Scientist: The target is the Haloarcula transcription regulator PadR N-terminal domain-containing protein: MPVKESADELMGVDEGSQVKPYLALPPSQRVMLHETAALDGSPWGGAIISSALENGADISERQGYRALNTLTDKGILREVNPEGAANQYEVTQKGRQAMKAMRKHVQEALAVVNGNASSKGRTSSFR

The starting minibinder is: SEELERLLERLSAYQRAKRILAAYMAGGPNGELAEEVRRALEKVERKIEDVKRQIREYLREHPNQ

This is the structural model for those sequences.
Amino acid sequence: MPVKESADELMGVDEGSQVKPYLALPPSQRVMLHETAALDGSPWGGAIISSALENGADISERQGYRALNTLTDKGILREVNPEGAANQYEVTQKGRQAMKAMRKHVQEALAVVNGNASSKGRTSSFR
Amino acid sequence: SEELERLLERLSAYQRAKRILAAYMAGGPNGELAEEVRRALEKVERKIEDVKRQIREYLREHPNQ
Repeated sequence: MPVKESADELMGVDEGSQVKPYLALPPSQRVMLHETAALDGSPWGGAIISSALENGADISERQGYRALNTLTDKGILREVNPEGAANQYEVTQKGRQAMKAMRKHVQEALAVVNGNASSKGRTSSFR
Repeated sequence: SEELERLLERLSAYQRAKRILAAYMAGGPNGELAEEVRRALEKVERKIEDVKRQIREYLREHPNQ
């Protein structure tokens, strides 16, 4: 069967449920989420896209704006521009929790690969 | 068998770790964590191939399993 499985099958029961909102995002949406979180305050869409491009993201300006809109629709970002002509964005608690869960799983995966700790148990004798 | 089960568990753990690390890198991160993940992705590829080789060798030596 294919090894390209859903987030639930990949992560297991408890970690899969917490990381699932992040893993369901396509790469362009992940890029825009990280860039929004990295900028202080409530950055404007143009600033987020410029930062992503400066950091080497493989994303067009159009894809960047579409990603911001989709992340807002998903509740991961929210717009904070009630009267202005240009939209500002900030990461919601849902977005922050998804990023935190993913970082935790990355650290656990690094430990598995580097042999410092096993997700299945610890033995010092055969690593 | 116990040895085959251990090998399969190791393979599964490495494959899961690889998928997590690859998913993180797909978002285009940068910084020290991203560099550590990039290096770990190269290492895990070698570990997966090594475990797969060990499984094939075990099955060749124990054809009734």

Colleague: Every structure and effect here comes from comparing computed predictions, with nothing measured.

Scientist: Does Lys43Gln+Val44Asn in the binder strengthen or weaken the complex?

Colleague: It is predicted to do neither. Both positions, on the binder's second helix, still lie against target Val113. The hydrogen bond from Lys43 to target Asn114 goes, but the binder shifts and its Lys47 bonds to the backbone of Val113, perhaps compensating. The starting design remains the parent sequence.

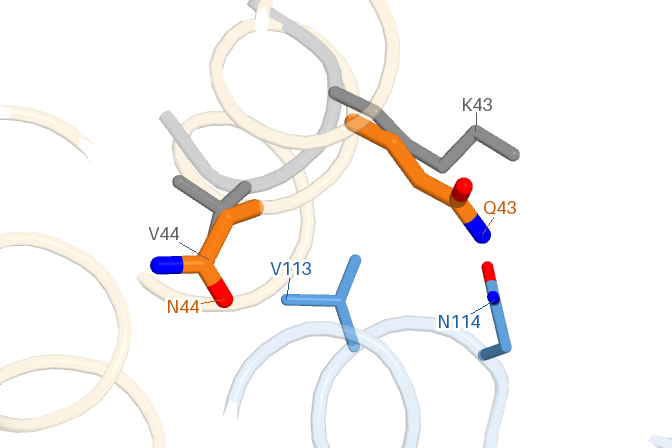
Lys43Gln+Val44Asn beside target Val113 and Asn114, with old side chains gray, new ones orange and target residues blue. Only one of the repeated predictions is pictured each time, with dashes for its possible hydrogen bonds; the text counts only contacts that most of the models share.

Scientist: Does Lys43Ala compromise binding relative to the parent sequence?

Colleague: No, predicted binding matches it. Alanine cannot hydrogen-bond to target Asn114 and only grazes Val113, while binder Leu33 picks up target Arg103. The lysine's bond seems dispensable.

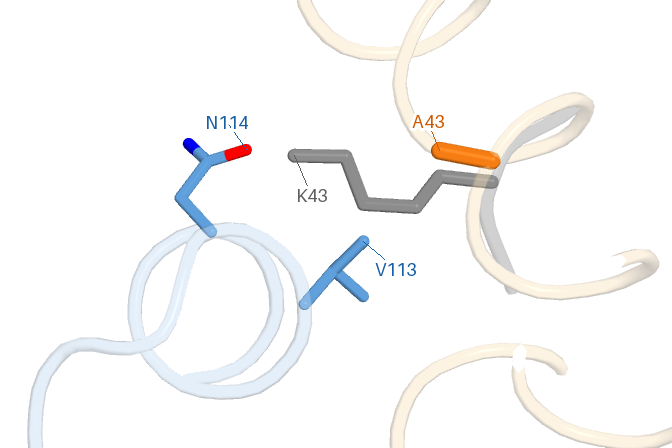
Lys43Ala with target Val113 and Asn114.

Scientist: With Tyr14Met+Arg19Thr, is binding tightened or loosened?

Colleague: Seemingly neither, as modelled. On the first helix, methionine keeps tyrosine's contact with target Val112 and adds Val113, while position 19 loses a faint touch on target Glu5. The binder moves, and its Lys47 again bonds to the target backbone.

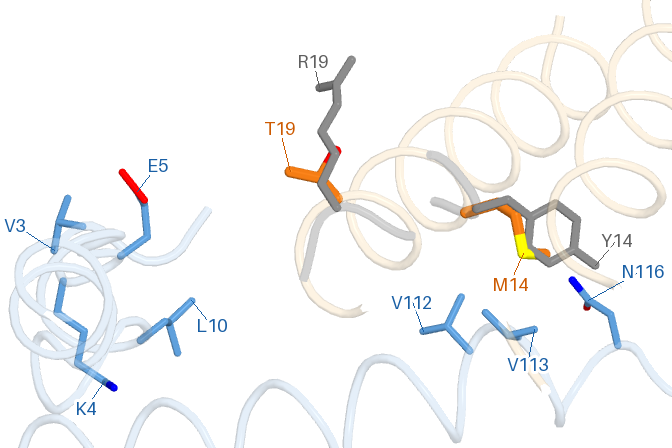
Tyr14Met+Arg19Thr with target Glu5, Val112 and Val113.

Scientist: Is binding enhanced by Arg38Lys?

Colleague: No, it is computed to be essentially unaltered, though the pose changes. The swap keeps a positive charge on the second helix, and neither side chain holds on to the target.

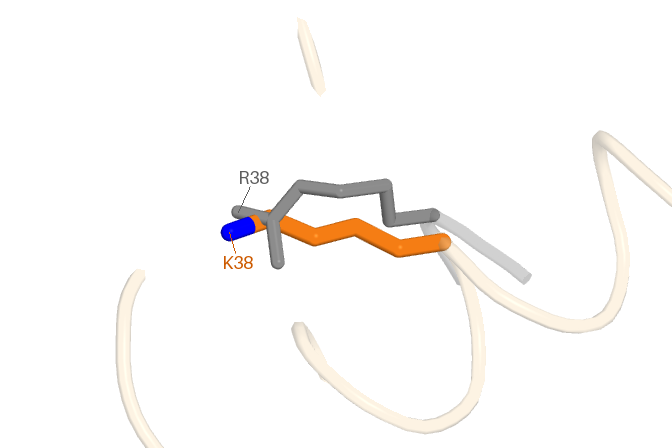
Arg38Lys, with no target residue near enough to draw.

Scientist: Would you estimate that Ala17Tyr+Val37His improves, impairs or maintains binding?

Colleague: It likely impairs it severely, and the prediction no longer places the binder reliably. In the parent sequence, Ala17 sits against target Ala109 and Val112, and Val37 against target Leu110. Bulky, partly polar rings may not fit against this hydrophobic helix face, but the round doesn't separate the swaps.

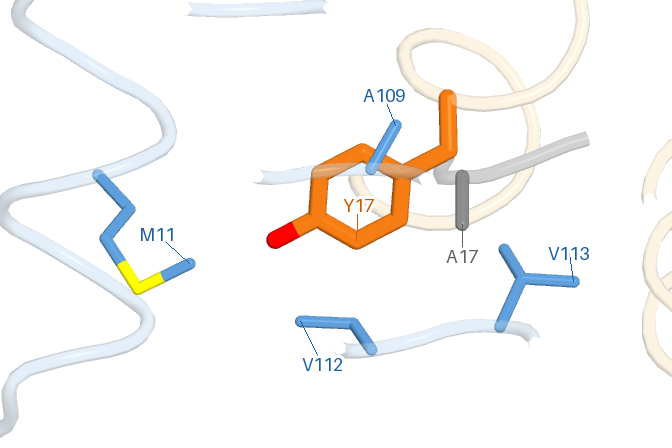
Ala17Tyr with target Met11, Ala109, Val112 and Val113.

Scientist: Does Arg16Gln strengthen or weaken the complex?

Colleague: Neither, by prediction. Position 16, on the first helix, has no lasting target contact with either side chain. Binder Leu11 newly meets target Met11, without evident benefit.

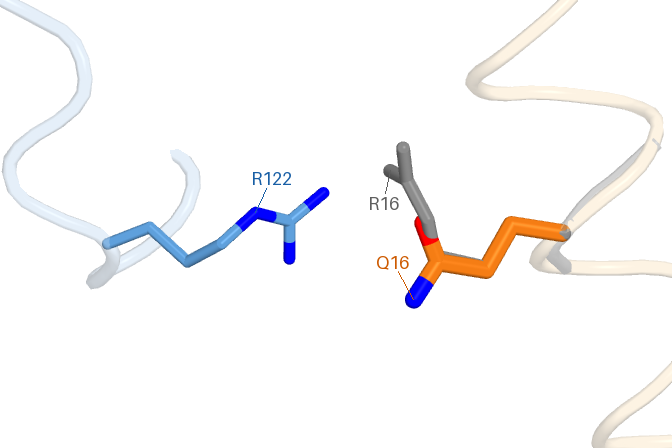
Arg16Gln near target Arg122, with the old binder laid onto the new pose.

Scientist: Does Arg16Ser+Lys43Val compromise binding?

Colleague: No, it is expected to match the parent sequence. Ser16 brushes target Glu15, and Val43 keeps target Val113 but loses the Asn114 bond. In a shifted pose, binder Leu11 and Gln15 engage target Met11, and binder Arg56 forms a salt bridge with target Asp8. The contacts don't explain why these additions bring no gain.

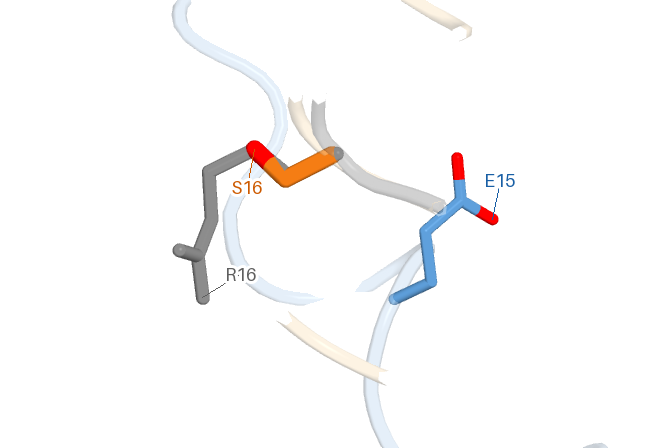
Arg16Ser near target Glu15, with the old binder laid onto the new pose.

Scientist: With Leu33Asp, is binding tightened or loosened?

Colleague: Neither, by the look of the model. Leucine on the second helix rests on target Val106, whereas the charged aspartate finds no steady partner. The binder shifts, parting its Leu21 from target Val106 and its Val37 from target Leu110. Why those losses cost so little is unclear.

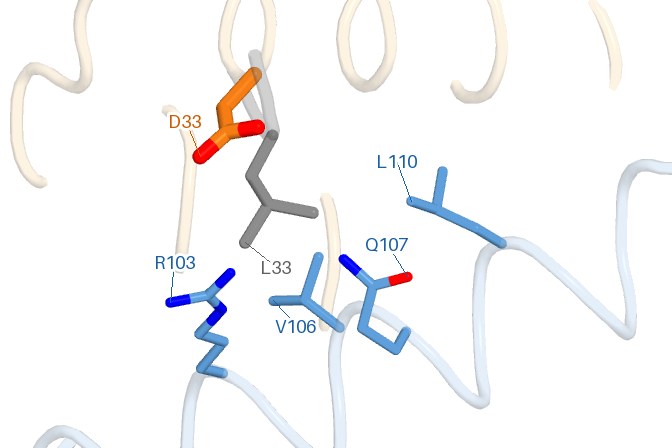
Leu33Asp with target Arg103, Val106, Gln107 and Leu110.

Scientist: Is binding enhanced by Ile20Phe+Ala40Ser?

Colleague: Yes, predicted binding is enhanced. Ile20, on the first helix, lies against target His105, Val106 and Ala109. With the binder repositioned, phenylalanine keeps His105 and reaches target Met11, Val13, Leu23 and Met102. On the second helix, Ser40 trades alanine's packing against target Val113 for glancing contacts there and nearby. The ring plausibly helps by filling a broad hydrophobic pocket, though neither swap is tested alone. Both enter the parent sequence.

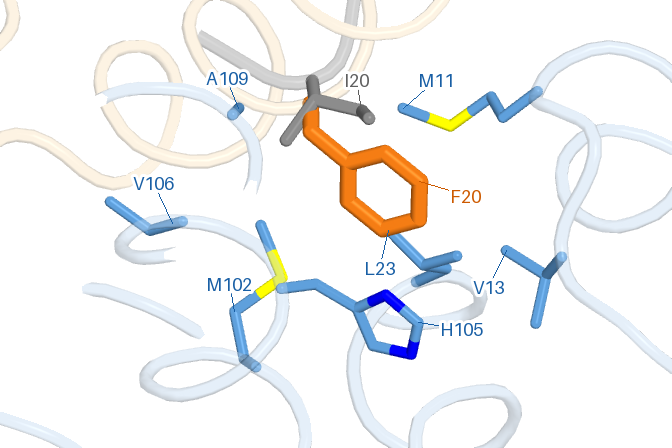
Ile20Phe among target Met11, Val13, Leu23, Met102 and His105.

Scientist: What is your estimate for Arg19Met+Asp50Val?

Colleague: It likely maintains binding, going by the prediction. Arg19 now lies along target Leu10 and Met11 and hydrogen-bonds to the Leu10 backbone. Methionine gives all that up, so those contacts seem optional. Position 50 stays clear of the target.

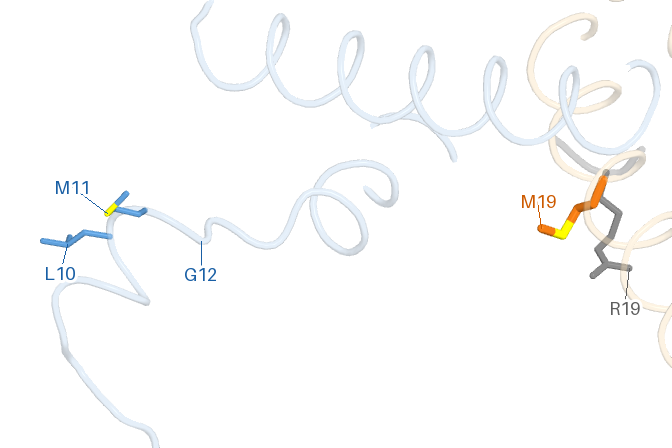
Arg19Met with target Leu10, Met11 and Gly12.

Scientist: Does Arg6Asp strengthen or weaken the complex?

Colleague: It does neither in the model. Arginine, early in the first helix, has no stable partner, and aspartate meets target Phe126. A carboxylate probably gains little from an aromatic neighbor.

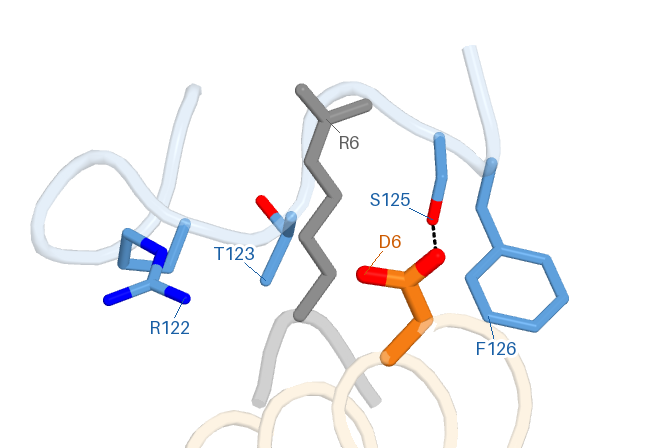
Arg6Asp with target Arg122, Thr123, Ser125 and Phe126.

Scientist: Does Tyr14Phe+Ser40Phe compromise binding?

Colleague: Yes, predicted binding suffers greatly. Phe14 keeps target Val112 and adds Val113, and Phe40 presses on target Leu110 and Val113, which serine only skims. However, binder Ala17 loses target Val112, and binder Arg19 loses its packing with target Leu10. A ring at 40 may wedge the helices apart, although the swap at 14 could contribute.

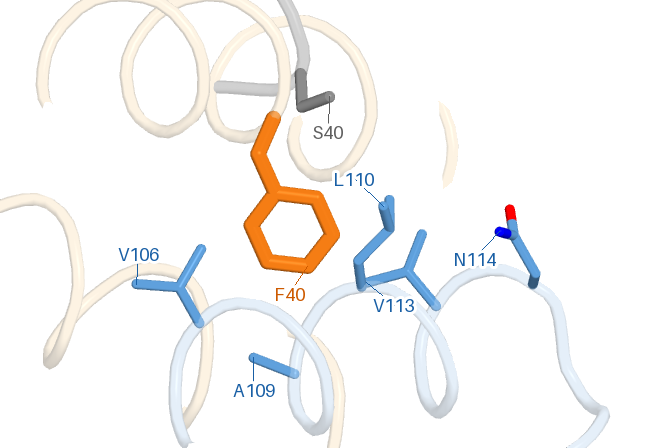
Ser40Phe with target Leu110, Val113 and Asn114.

Scientist: With Tyr24Leu, is binding tightened or loosened?

Colleague: Much loosened, by the look of the prediction, which finds no dependable placement. Tyr24, on the first helix, covers target Met102 and Val106. Leucine is hydrophobic too, so the site seems to need tyrosine's reach, flat ring or hydroxyl.

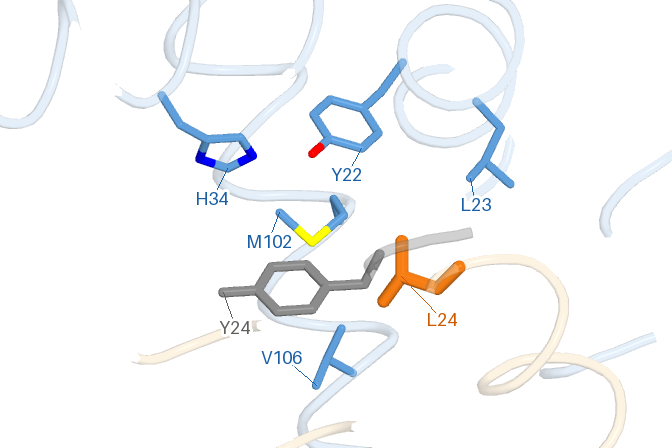
Tyr24Leu with target Tyr22, Leu23, His34, Met102 and Val106.

Scientist: Is binding enhanced by Gln54His?

Colleague: No, computed binding is essentially unaltered. This far along the second helix, neither residue engages the target consistently.

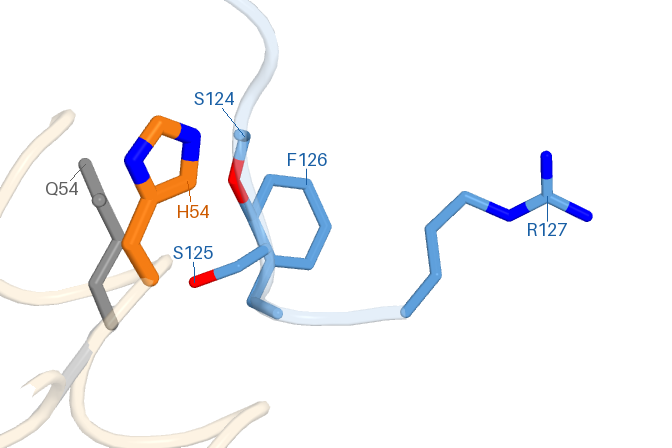
Gln54His near target Ser124, Ser125, Phe126 and Arg127.

Scientist: Would you expect Ala17Glu+Leu33Phe to improve, impair or maintain binding?

Colleague: It is expected to impair it badly. Glu17 retains target Ala109 and Val112 and adds a salt bridge to Arg122. Phe33 spreads over target Arg103, Val106, Gln107 and Leu110, where leucine only brushes Leu110. Binder Phe20 gains target Val106, but binder Tyr14 and Arg19 lose their packing with target Val112 and Leu10. Crowding at 17 would fit the earlier tyrosine result, though both rounds include a second swap.

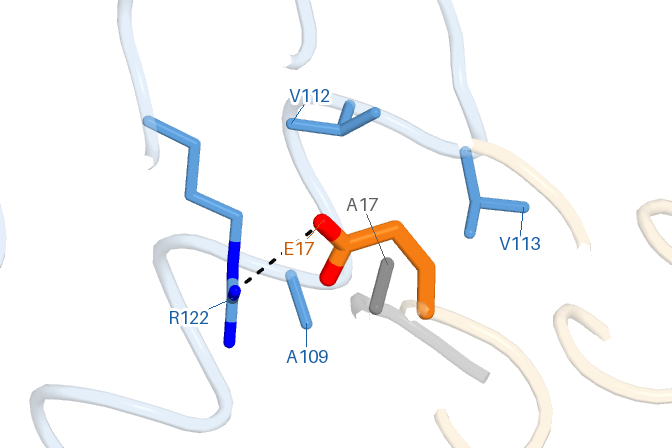
Ala17Glu with target Ala109, Val112, Val113 and Arg122.

Scientist: Does Glu36Gln strengthen or weaken the complex?

Colleague: Neither, as computed. Glutamate on the second helix leans on target Leu110, and glutamine touches it more lightly. With a nonpolar partner, the charge probably matters little.

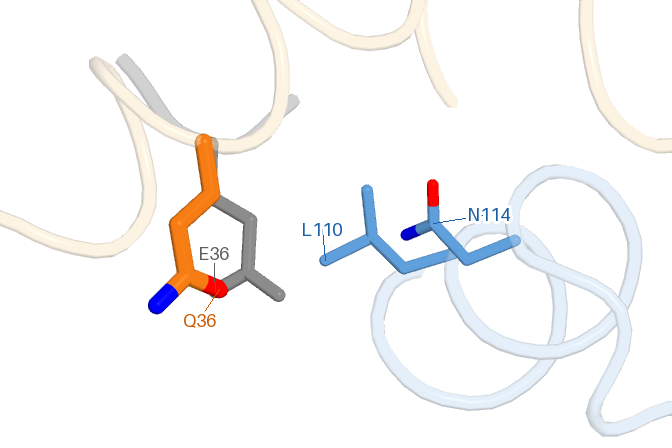
Glu36Gln with target Leu110 and Asn114.

Scientist: Does Val37Ala compromise binding?

Colleague: No, it's a predicted improvement. Valine sits against target Leu110, whereas alanine just grazes Leu110 and Val106. Lighter contact doesn't itself explain a gain, but removing the branched side chain may let the helices settle together, and alanine generally favors helix formation. Ala37 joins the parent sequence.

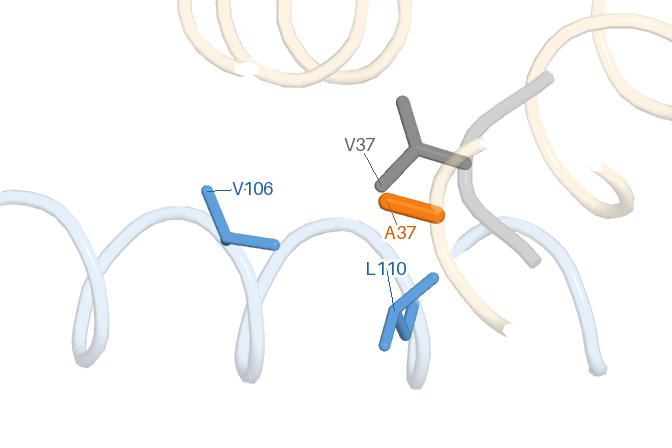
Val37Ala with target Val106 and Leu110.

Scientist: With Tyr24Leu+Gly31Pro, is binding tightened or loosened?

Colleague: Sharply loosened in the model, with the binder's position again uncertain. Gly31 lies in a binder loop without steady target contact. Proline might strain that loop, but removing Tyr24 from target Met102 and Val106 is probably enough, given that swap's effect alone.

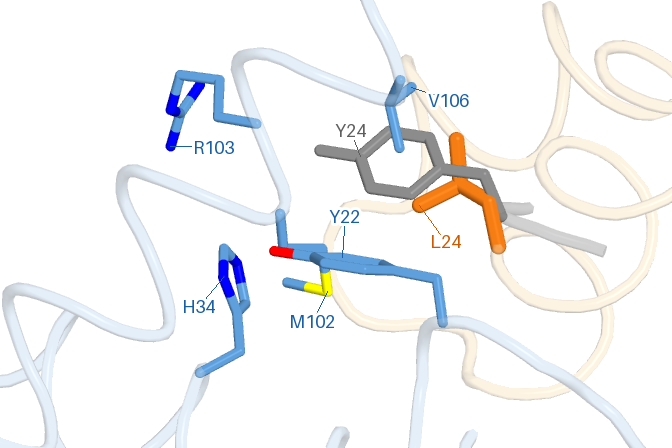
Tyr24Leu with target Tyr22, His34, Met102, Arg103 and Val106.

Scientist: Is binding enhanced by Asp50Glu?

Colleague: No, it is predicted to stay about level. The swap lengthens an acidic side chain on the second helix, and neither version settles against the target.

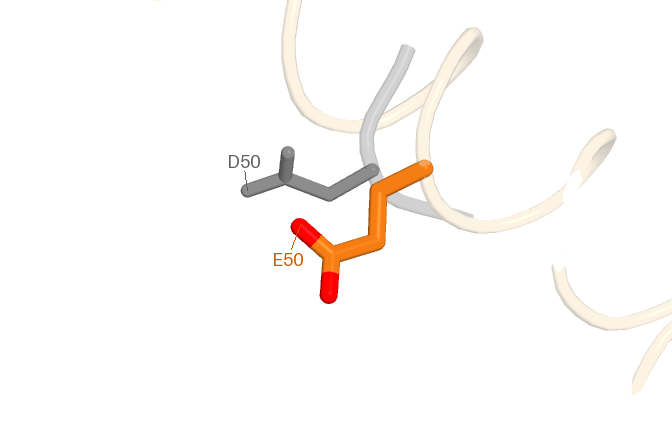
Asp50Glu, with no target residue near enough to draw.

Scientist: Which design comes out best overall?

Colleague: The one carrying Ile20Phe+Val37Ala+Ala40Ser, predicted to bind far better than the start, with a confidently modelled interface: SEELERLLERLSAYQRAKRFLAAYMAGGPNGELAEEARRSLEKVERKIEDVKRQIREYLREHPNQ

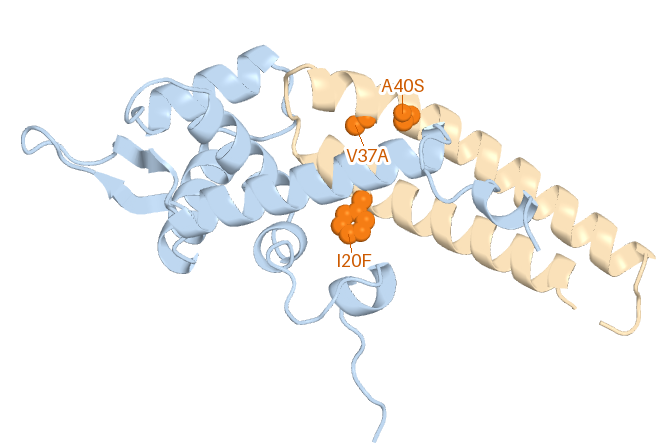
The whole final complex, with the target pale blue, the binder pale orange and the side chains changed by Ile20Phe+Val37Ala+Ala40Ser as orange spheres.

Scientist: So what does this target want from a binder?

Colleague: The predictions favor aromatic side chains at binder positions 20 and 24. Phe20 nestles among target Met11, Val19, Leu23, Met102 and His105, and Tyr24 covers target Met102 and Val106. Beside them, binder Leu21 meets target Ala109 and Leu110, and the backbone of binder Ala23 hydrogen-bonds to target Arg30.

Facing the target helix from Val106 to Val113, they favor small binder residues: alanine at 17 and 37, and serine or alanine at 40. They disfavor leucine at 24 and, on the evidence of paired swaps, bulk at 17 or 40. Binder positions 16, 19 and 43 tolerate change, and extra polar contacts around the rim bring no clear predicted gain.